Client: The target is a type II toxin-antitoxin system HicA family toxin from Mucilaginibacter.

Target sequence: MLTLTTHTLEKLEMLLKTSGYRVRYEKGNFKTGACLLQSSKMIVVNKFSNLESRIQSLVELLRELEIDHKQLDEKQIAFLHQLKQTNLQL

Starting minibinder: GYEVEVEVEDEDGKLEVNVSTDGDEILVIVEFEADGELYEILIKVNLEEGDREVQASSFRKDQKAEIESVEFEDNSVEADIRVNDQKVHLEVR

Modelled complex:
């Protein structure tokens, strides 16, 4: 079960950063929660989005990305597997 | 800092541009409406000497952003980005 907390958001951000992605929070009125600029490995998130939206956006991206497990520690691999098997409850 | 200009020929309102800079890396977020569709585009411009480039992506899965042309000058760039059937003209100087 994935808890919608700041701790969860931090784990998602760290998983992405360990995988080589830069996560940026930027101002805008864009409705979609996050954008992947794949050739730069950059993820841009709406700075004005709430915690639930941020978590949902990053989980969605992580489920779609092919993450190389070789860079991840044991806890991060377990977390990634949890993300792919868990539906978010909003 | 850098001056950023964005034009979208066929937009029918609500053109918004947000710019963020970190040294010579400029992020430009462009939002507009055209033909009843909302467009949400991320453009990354790098003006660092030896590593100049423009990249574009969309926040929306049903939109594909492609660079049509890029022209660099000393500390400036002009770029045309195509997003589905829309054209976004970018100038950074």
């Amino acid at each position: 079960m994935l808890t919608l907390t700041t701790h969860t958001l931090e784990k998602l951000e760290m998983l992405l950063k360990t995988s080589g992605y830069r996560v940026r929070y930027e101002k805008g009125n864009f409705k979609t929660g996050a954008c992947l600029l794949q050739s730069s490995k950059m993820i841009v998130v709406n700075k004005f989005s709430n915690l639930e939206s941020r978590i949902q956006s990053l989980v969605e991206l992580l489920r779609e990305l092919e993450i190389d497990h070789k860079q991840l520690d044991e806890k991060q691999i377990a977390f990634l597997h949890q993300l792919k098997q868990t539906n978010l409850q909003l | 800092g850098y001056e950023v200009e964005v034009e979208v020929e066929d937009e029918d309102g609500k053109l918004e541009v947000n710019v963020s800079t970190d040294g010579d890396e400029i992020l430009v977020i462009v939002e507009f409406e055209a033909d009843g569709e909302l467009y949400e585009i991320l453009i990354k411009v790098n003006l660092e000497e030896g590593d100049r480039e423009v990249q574009a992506s969309s926040f929306r899965k049903d939109q594909k952003a492609e660079i049509e042309s890029v022209e660099f000058e000393d500390n400036s760039v002009e770029a045309d980005i195509r997003v589905n059937d829309q054209k976004v003209h970018l100038e950074v100087r």

Consultant: Every structure and binding outcome here comes from computation rather than experiment.

Client: Is binding enhanced by the binder's E31P, E40K variant?

Consultant: No, predicted binding is greatly diminished. In the starting design, binder Glu31 hydrogen-bonds to the backbone of target Asn29 and Phe30, and binder Glu40 to that of target Lys31 and Thr32. The variant cannot be placed reliably. Proline may distort strand 3, or lysine may repel target Lys31.

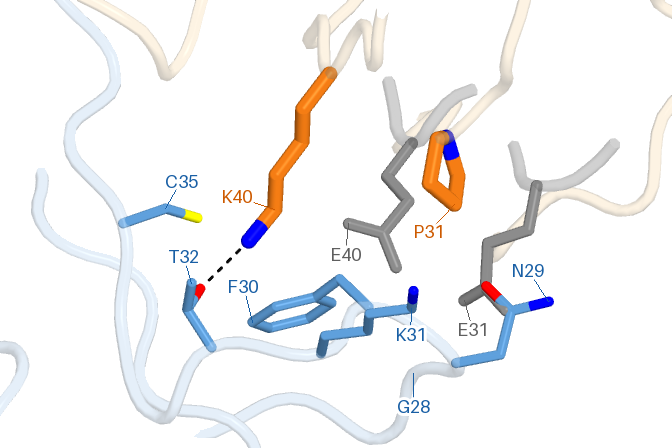
E31P and E40K near target Asn29 to Thr32, with old side chains gray, new ones orange and target residues blue. Here and below, any dashes link polar atoms that lie close in one sampled model; some don't hold up in repeat predictions, and the text doesn't count them.

Client: Does E25W bind more tightly or more loosely than the starting design?

Consultant: Far more loosely, by prediction. Binder Glu25, on strand 3, forms salt bridges with target Arg22 and Arg24. Neutral, bulky tryptophan cannot replace them, which probably explains why no convincing complex emerges.

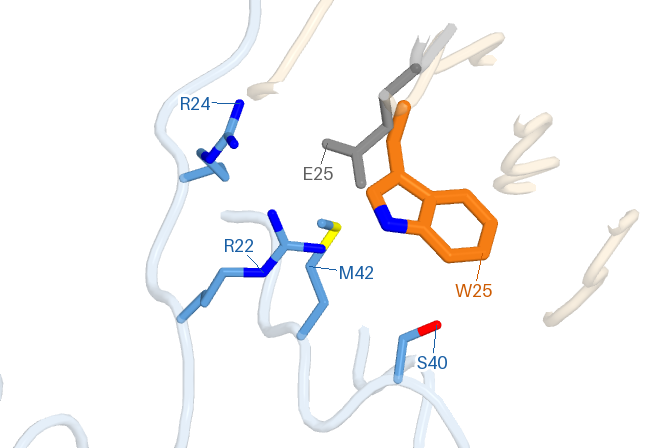
E25W laid onto the earlier pose, beside target Arg22 and Arg24.

Client: Does the K44L, S57N variant enhance binding?

Consultant: Yes, it enhances predicted binding and becomes the working design. On strand 4, binder Leu44 keeps lysine's contacts with target Leu37 and Met42, gives up a hydrogen bond to target Ser40, and removes a positive charge near target Arg22. On strand 5, binder Asn57 still bonds to the backbone of target Leu36 but rests against Cys35 instead of Leu37. Leucine plausibly suits this greasy patch, though either mutation could be responsible.

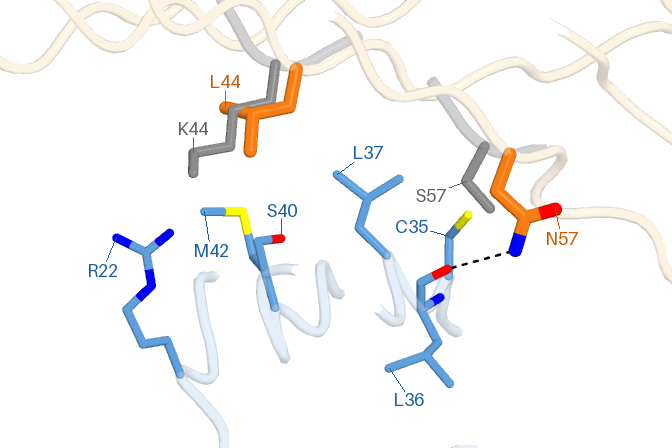
K44L and S57N with target Arg22, Cys35, Leu36, Leu37 and Met42.

Client: Is binding enhanced by A56V with N57S?

Consultant: No, it is predicted to be diminished. Binder residue 56 only grazes target Leu37 as either alanine or valine, while binder Ser57 shifts from target Cys35 back to Leu37. Losing asparagine may be the cost, but valine could contribute.

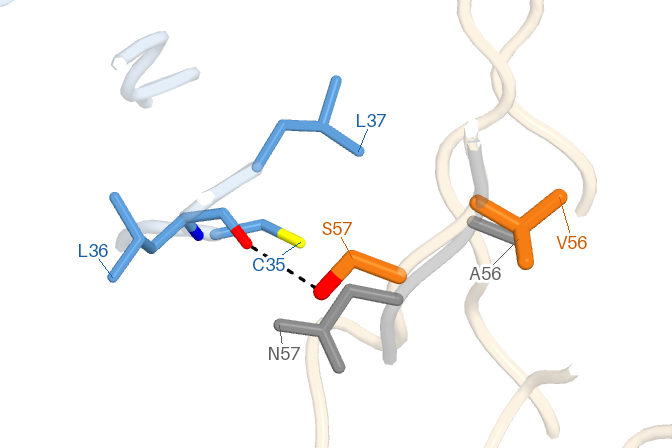
A56V and N57S beside target Cys35, Leu36 and Leu37.

Client: Does the E16Y, A56P variant bind more tightly or more loosely than the working design?

Consultant: More loosely, as modelled. On strand 2, binder Glu16 hydrogen-bonds to target Asn29, whereas tyrosine merely brushes that loop. Binder Pro56 has no lasting target contact and, lacking a backbone NH, may unsettle strand 5.

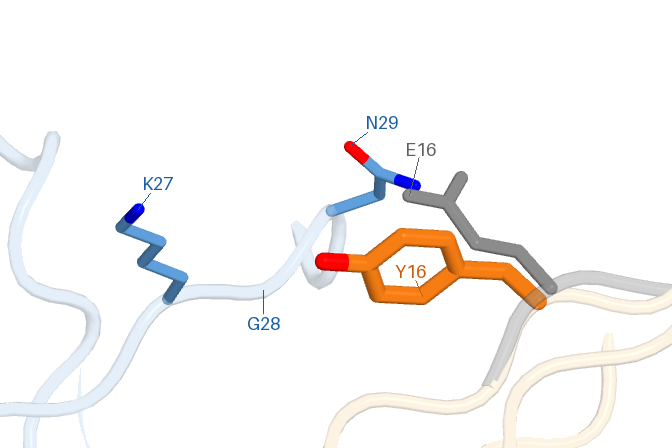
E16Y near target Lys27, Gly28 and Asn29.

Client: Does S76G enhance binding?

Consultant: No, computed binding is essentially unaltered, so the working design stays. Binder residue 76, on strand 7, makes no persistent target contact in either form.

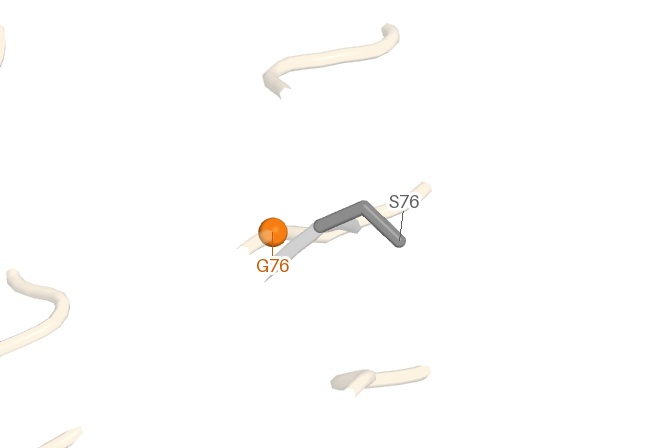
S76G, with no target residue close enough to draw.

Client: Is binding enhanced by E31M with Q55E?

Consultant: Yes, the prediction is enhanced binding, and both carry forward. Binder Met31 loses glutamate's hydrogen bonds but still lies against target Asn29 and Phe30. Where binder Gln55 bonds only to the backbone of target Ser40, Glu55 bonds to the backbones of target Gln38, Ser39 and Ser40, plus the Ser40 side chain. Binder Glu53 also gains a bond to that serine. A carboxylate likely suits the backbone NH groups of this helical turn, although methionine's share is unknown.

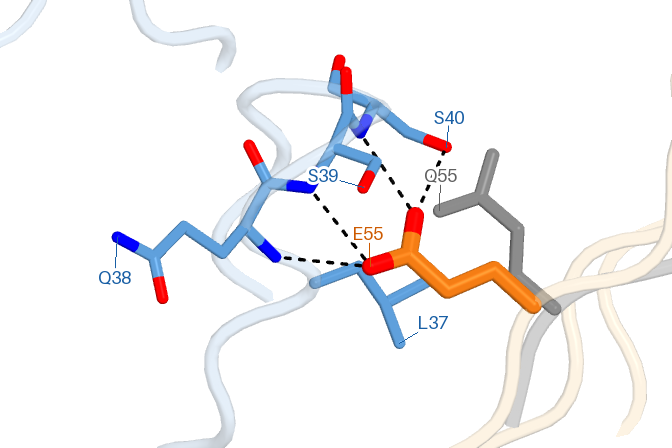
Q55E with target Leu37, Gln38, Ser39 and Ser40.

Client: Does the L44K, E55N variant bind more tightly or more loosely?

Consultant: Much more loosely, according to the prediction. Binder Asn55 bonds to target Ser39 and Ser40 but loses the backbone network, and binder Glu53 lets go of Ser40. Binder Lys44 returns a charge to the patch at target Leu37 and Met42. Both mutations could hurt.

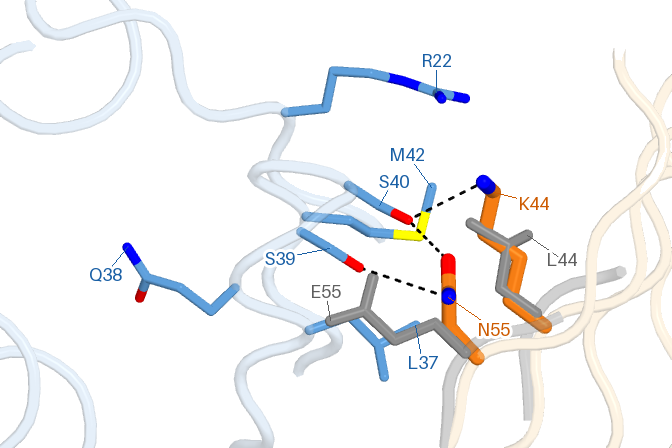
L44K and E55N near target Arg22, Leu37 to Ser40, and Met42.

Client: Does S20Y enhance binding?

Consultant: Yes, it enhances modelled binding and joins the working design. Binder Ser20, on strand 2, hydrogen-bonds to target Arg24. Tyrosine instead lies against target Glu26 and bonds to the backbone of Lys27. Its reach and broad ring apparently outweigh both the old bond and binder Leu27's lost contact with target Glu26.

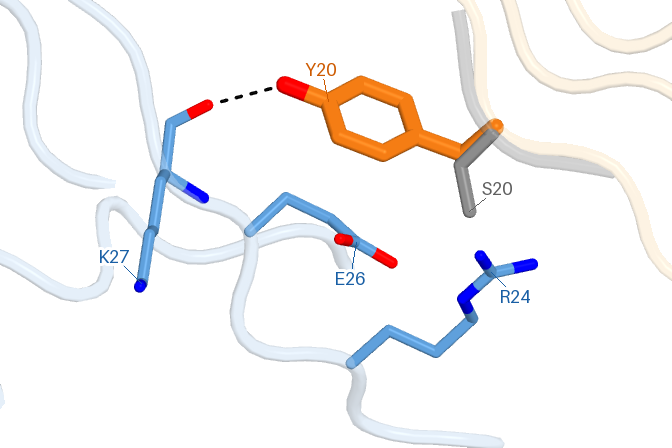
S20Y beside target Arg24, Glu26 and Lys27.

Client: Is binding enhanced by E40D with S76G?

Consultant: Yes, predicted binding is enhanced, and both are kept. Binder Asp40 retains contact with target Phe30 and Lys31 but loses the bonds to Thr32, while binder Arg60 now meets target Lys31. Binder Gly76 stays off the interface and makes little difference alone, so E40D is the likelier cause. The contacts do not clearly explain the gain.

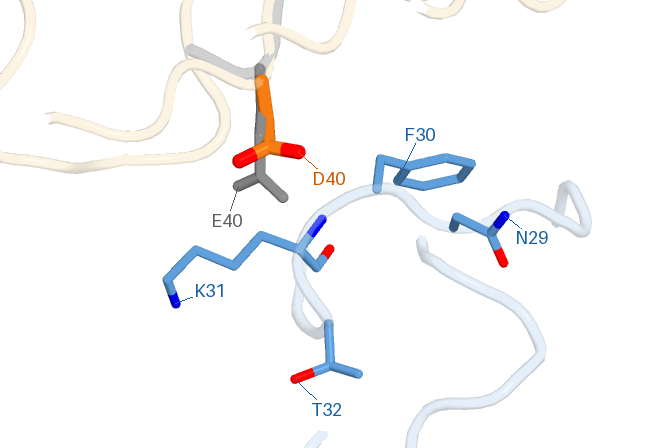
E40D with target Phe30, Lys31 and Thr32.

Client: Does the M31F, D40E variant bind more tightly or more loosely?

Consultant: More loosely, by computation. Binder Phe31 touches target Asn29 but loses methionine's contact with target Phe30. Binder Glu40 regains its bonds to target Thr32, while binder Arg60 leaves target Lys31. Extra hydrogen bonds need not mean a better design.

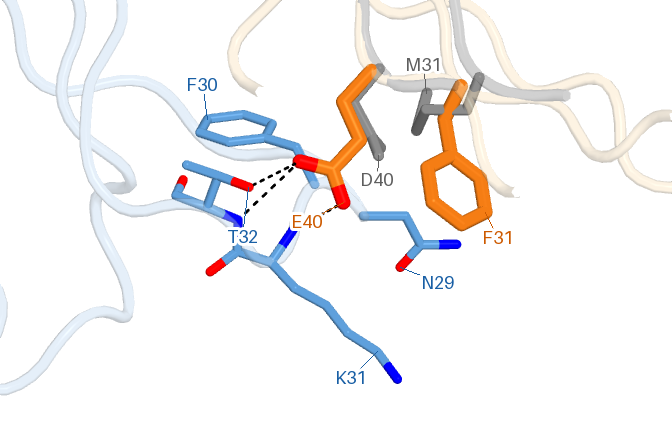
M31F and D40E beside target Asn29 to Thr32.

Client: Does Y20R with L42K enhance binding?

Consultant: No, it sharply reduces expected binding, leaving no dependable bound arrangement. Binder Leu42 normally nestles against target Cys35, Leu37 and Val44, where burying lysine would probably be costly. Arginine also replaces the binder tyrosine that engages target Glu26 and Lys27, so the blame cannot be divided.

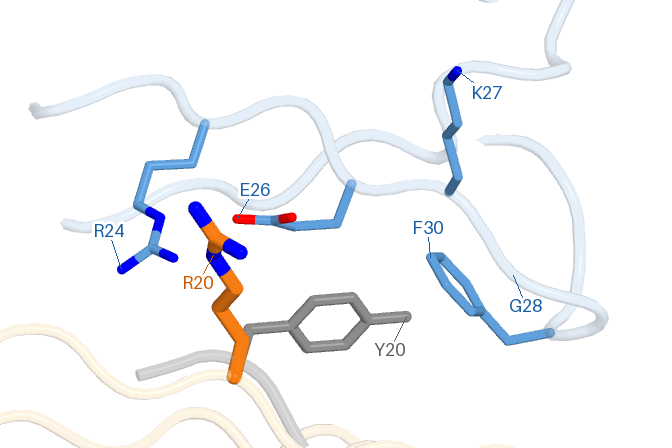
Y20R laid onto the earlier pose, near target Arg24, Glu26 and Lys27.

Client: Is binding enhanced by A56D?

Consultant: No, it is greatly diminished in the prediction, and the binder's placement becomes uncertain. Binder Ala56 hardly reaches target Leu37, so lost contacts do not explain this. Aspartate is a poor strand former and may dislike these surroundings.

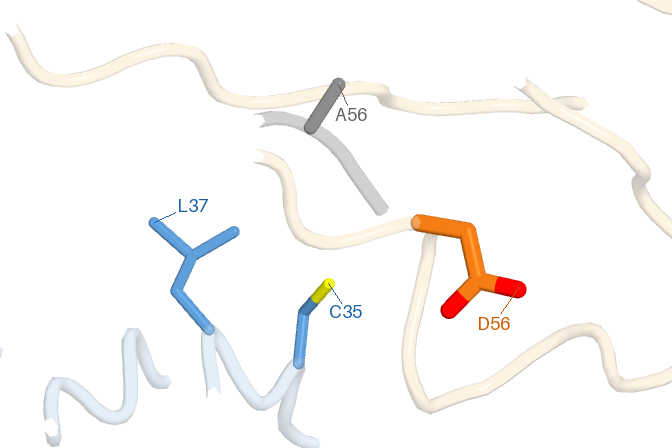
A56D laid onto the earlier pose, near target Cys35 and Leu37.

Client: Does the I29G, D40E variant bind more tightly or more loosely?

Consultant: Far more loosely, as computed. Binder Ile29, on strand 3, presses against target Phe30, which glycine scarcely reaches. Binder Met31 also loses that ring, and binder Phe59 loses target Val44. Binder Glu40 again bonds to target Thr32 as binder Arg60 disengages. A hollowed hydrophobic cluster is a plausible cause, though D40E may contribute.

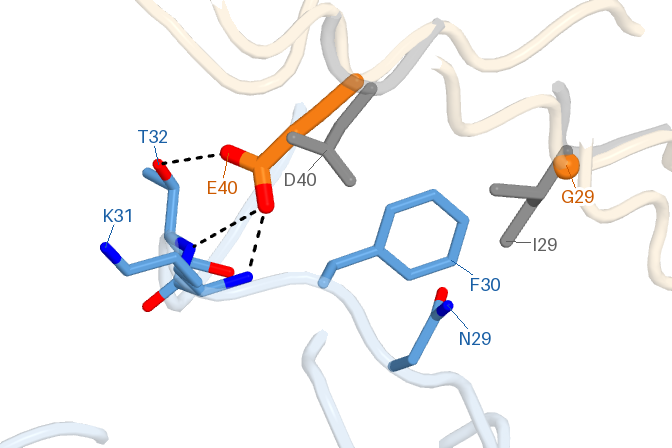
I29G and D40E with target Phe30, Lys31 and Thr32.

Client: Does E53Y enhance binding?

Consultant: No, predicted binding is about the same, and the mutation is not kept. On strand 5, binder Tyr53 only skims target Ser40, suggesting that glutamate's hydrogen bond there is dispensable.

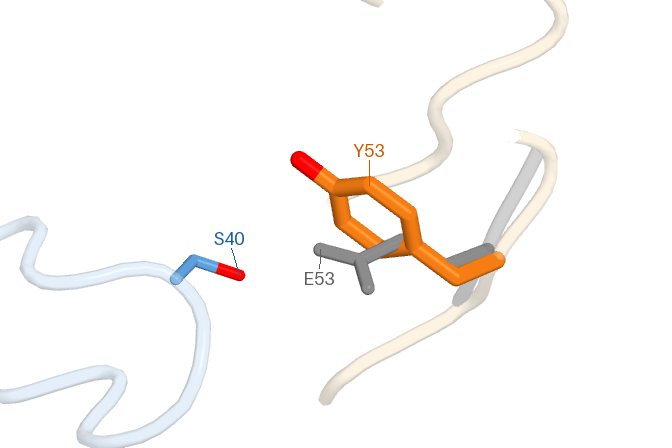
E53Y beside target Ser40.

Client: Is binding enhanced by I29D with L44Y?

Consultant: No, modelled binding is greatly diminished. Binder Asp29 loses contact with target Phe30. Binder Tyr44 keeps target Leu37 and Met42 and adds Ser40, but binder Glu25 loses its salt bridge to target Arg24. Charge beside the aromatic ring, bulk at position 44, or both may disturb the fit.

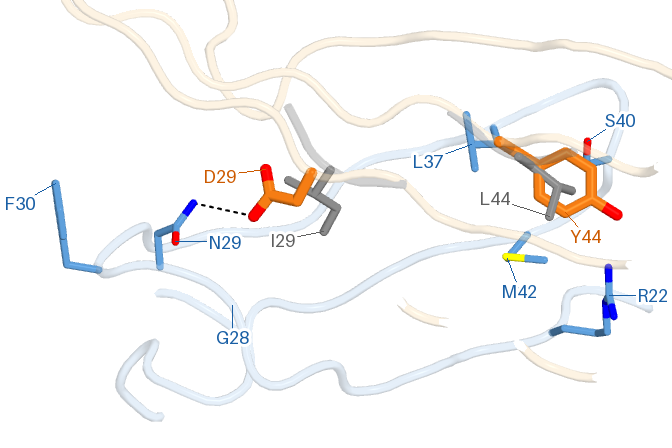
I29D and L44Y near target Phe30, Leu37, Ser40 and Met42.

Client: Which design is best overall?

Consultant: The one carrying S20Y, E31M, E40D, K44L, Q55E, S57N and S76G. Its interface is confidently modelled, and it is predicted to bind far better than the start.

Its sequence is: GYEVEVEVEDEDGKLEVNVYTDGDEILVIVMFEADGELYDILILVNLEEGDREVEANSFRKDQKAEIESVEFEDNGVEADIRVNDQKVHLEVR

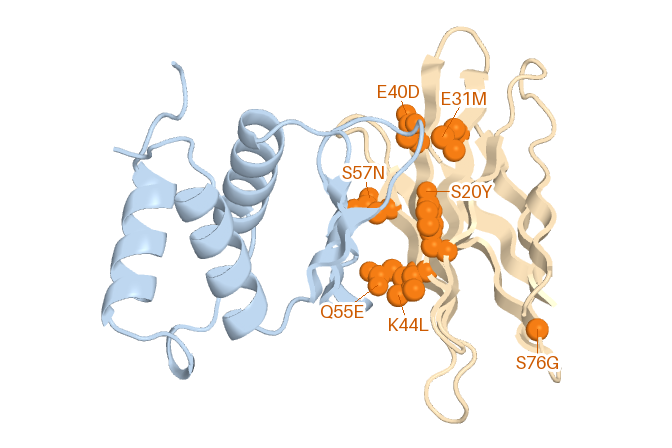
The final complex, with the target pale blue, the binder pale orange and side chains that differ from the start as orange spheres.

Client: What does this target want from a binder?

Consultant: The predictions favor a hydrophobic sheet face: binder Ile29 and Met31 against target Phe30, and binder Leu27, Leu42 and Leu44, with Phe59 from a loop, covering target Cys35, Leu37, Met42 and Val44.

Around it, they favor an acid at binder position 25 for target Arg22 and Arg24, and side chains that hydrogen-bond to the target's backbone. Binder Tyr20, Asp40 and Asn57 reach target Lys27, Lys31 and Leu36 respectively, and binder Glu55 holds target Gln38 to Ser40. Several of these preferences rest on paired mutations.

The predictions argue against tryptophan at binder position 25 and aspartate at 56. With less certainty about the individual cause, they also discourage proline in the strands, charge at 29, 42 or 44, lysine at 40, and shortening the side chain at 29 or 55.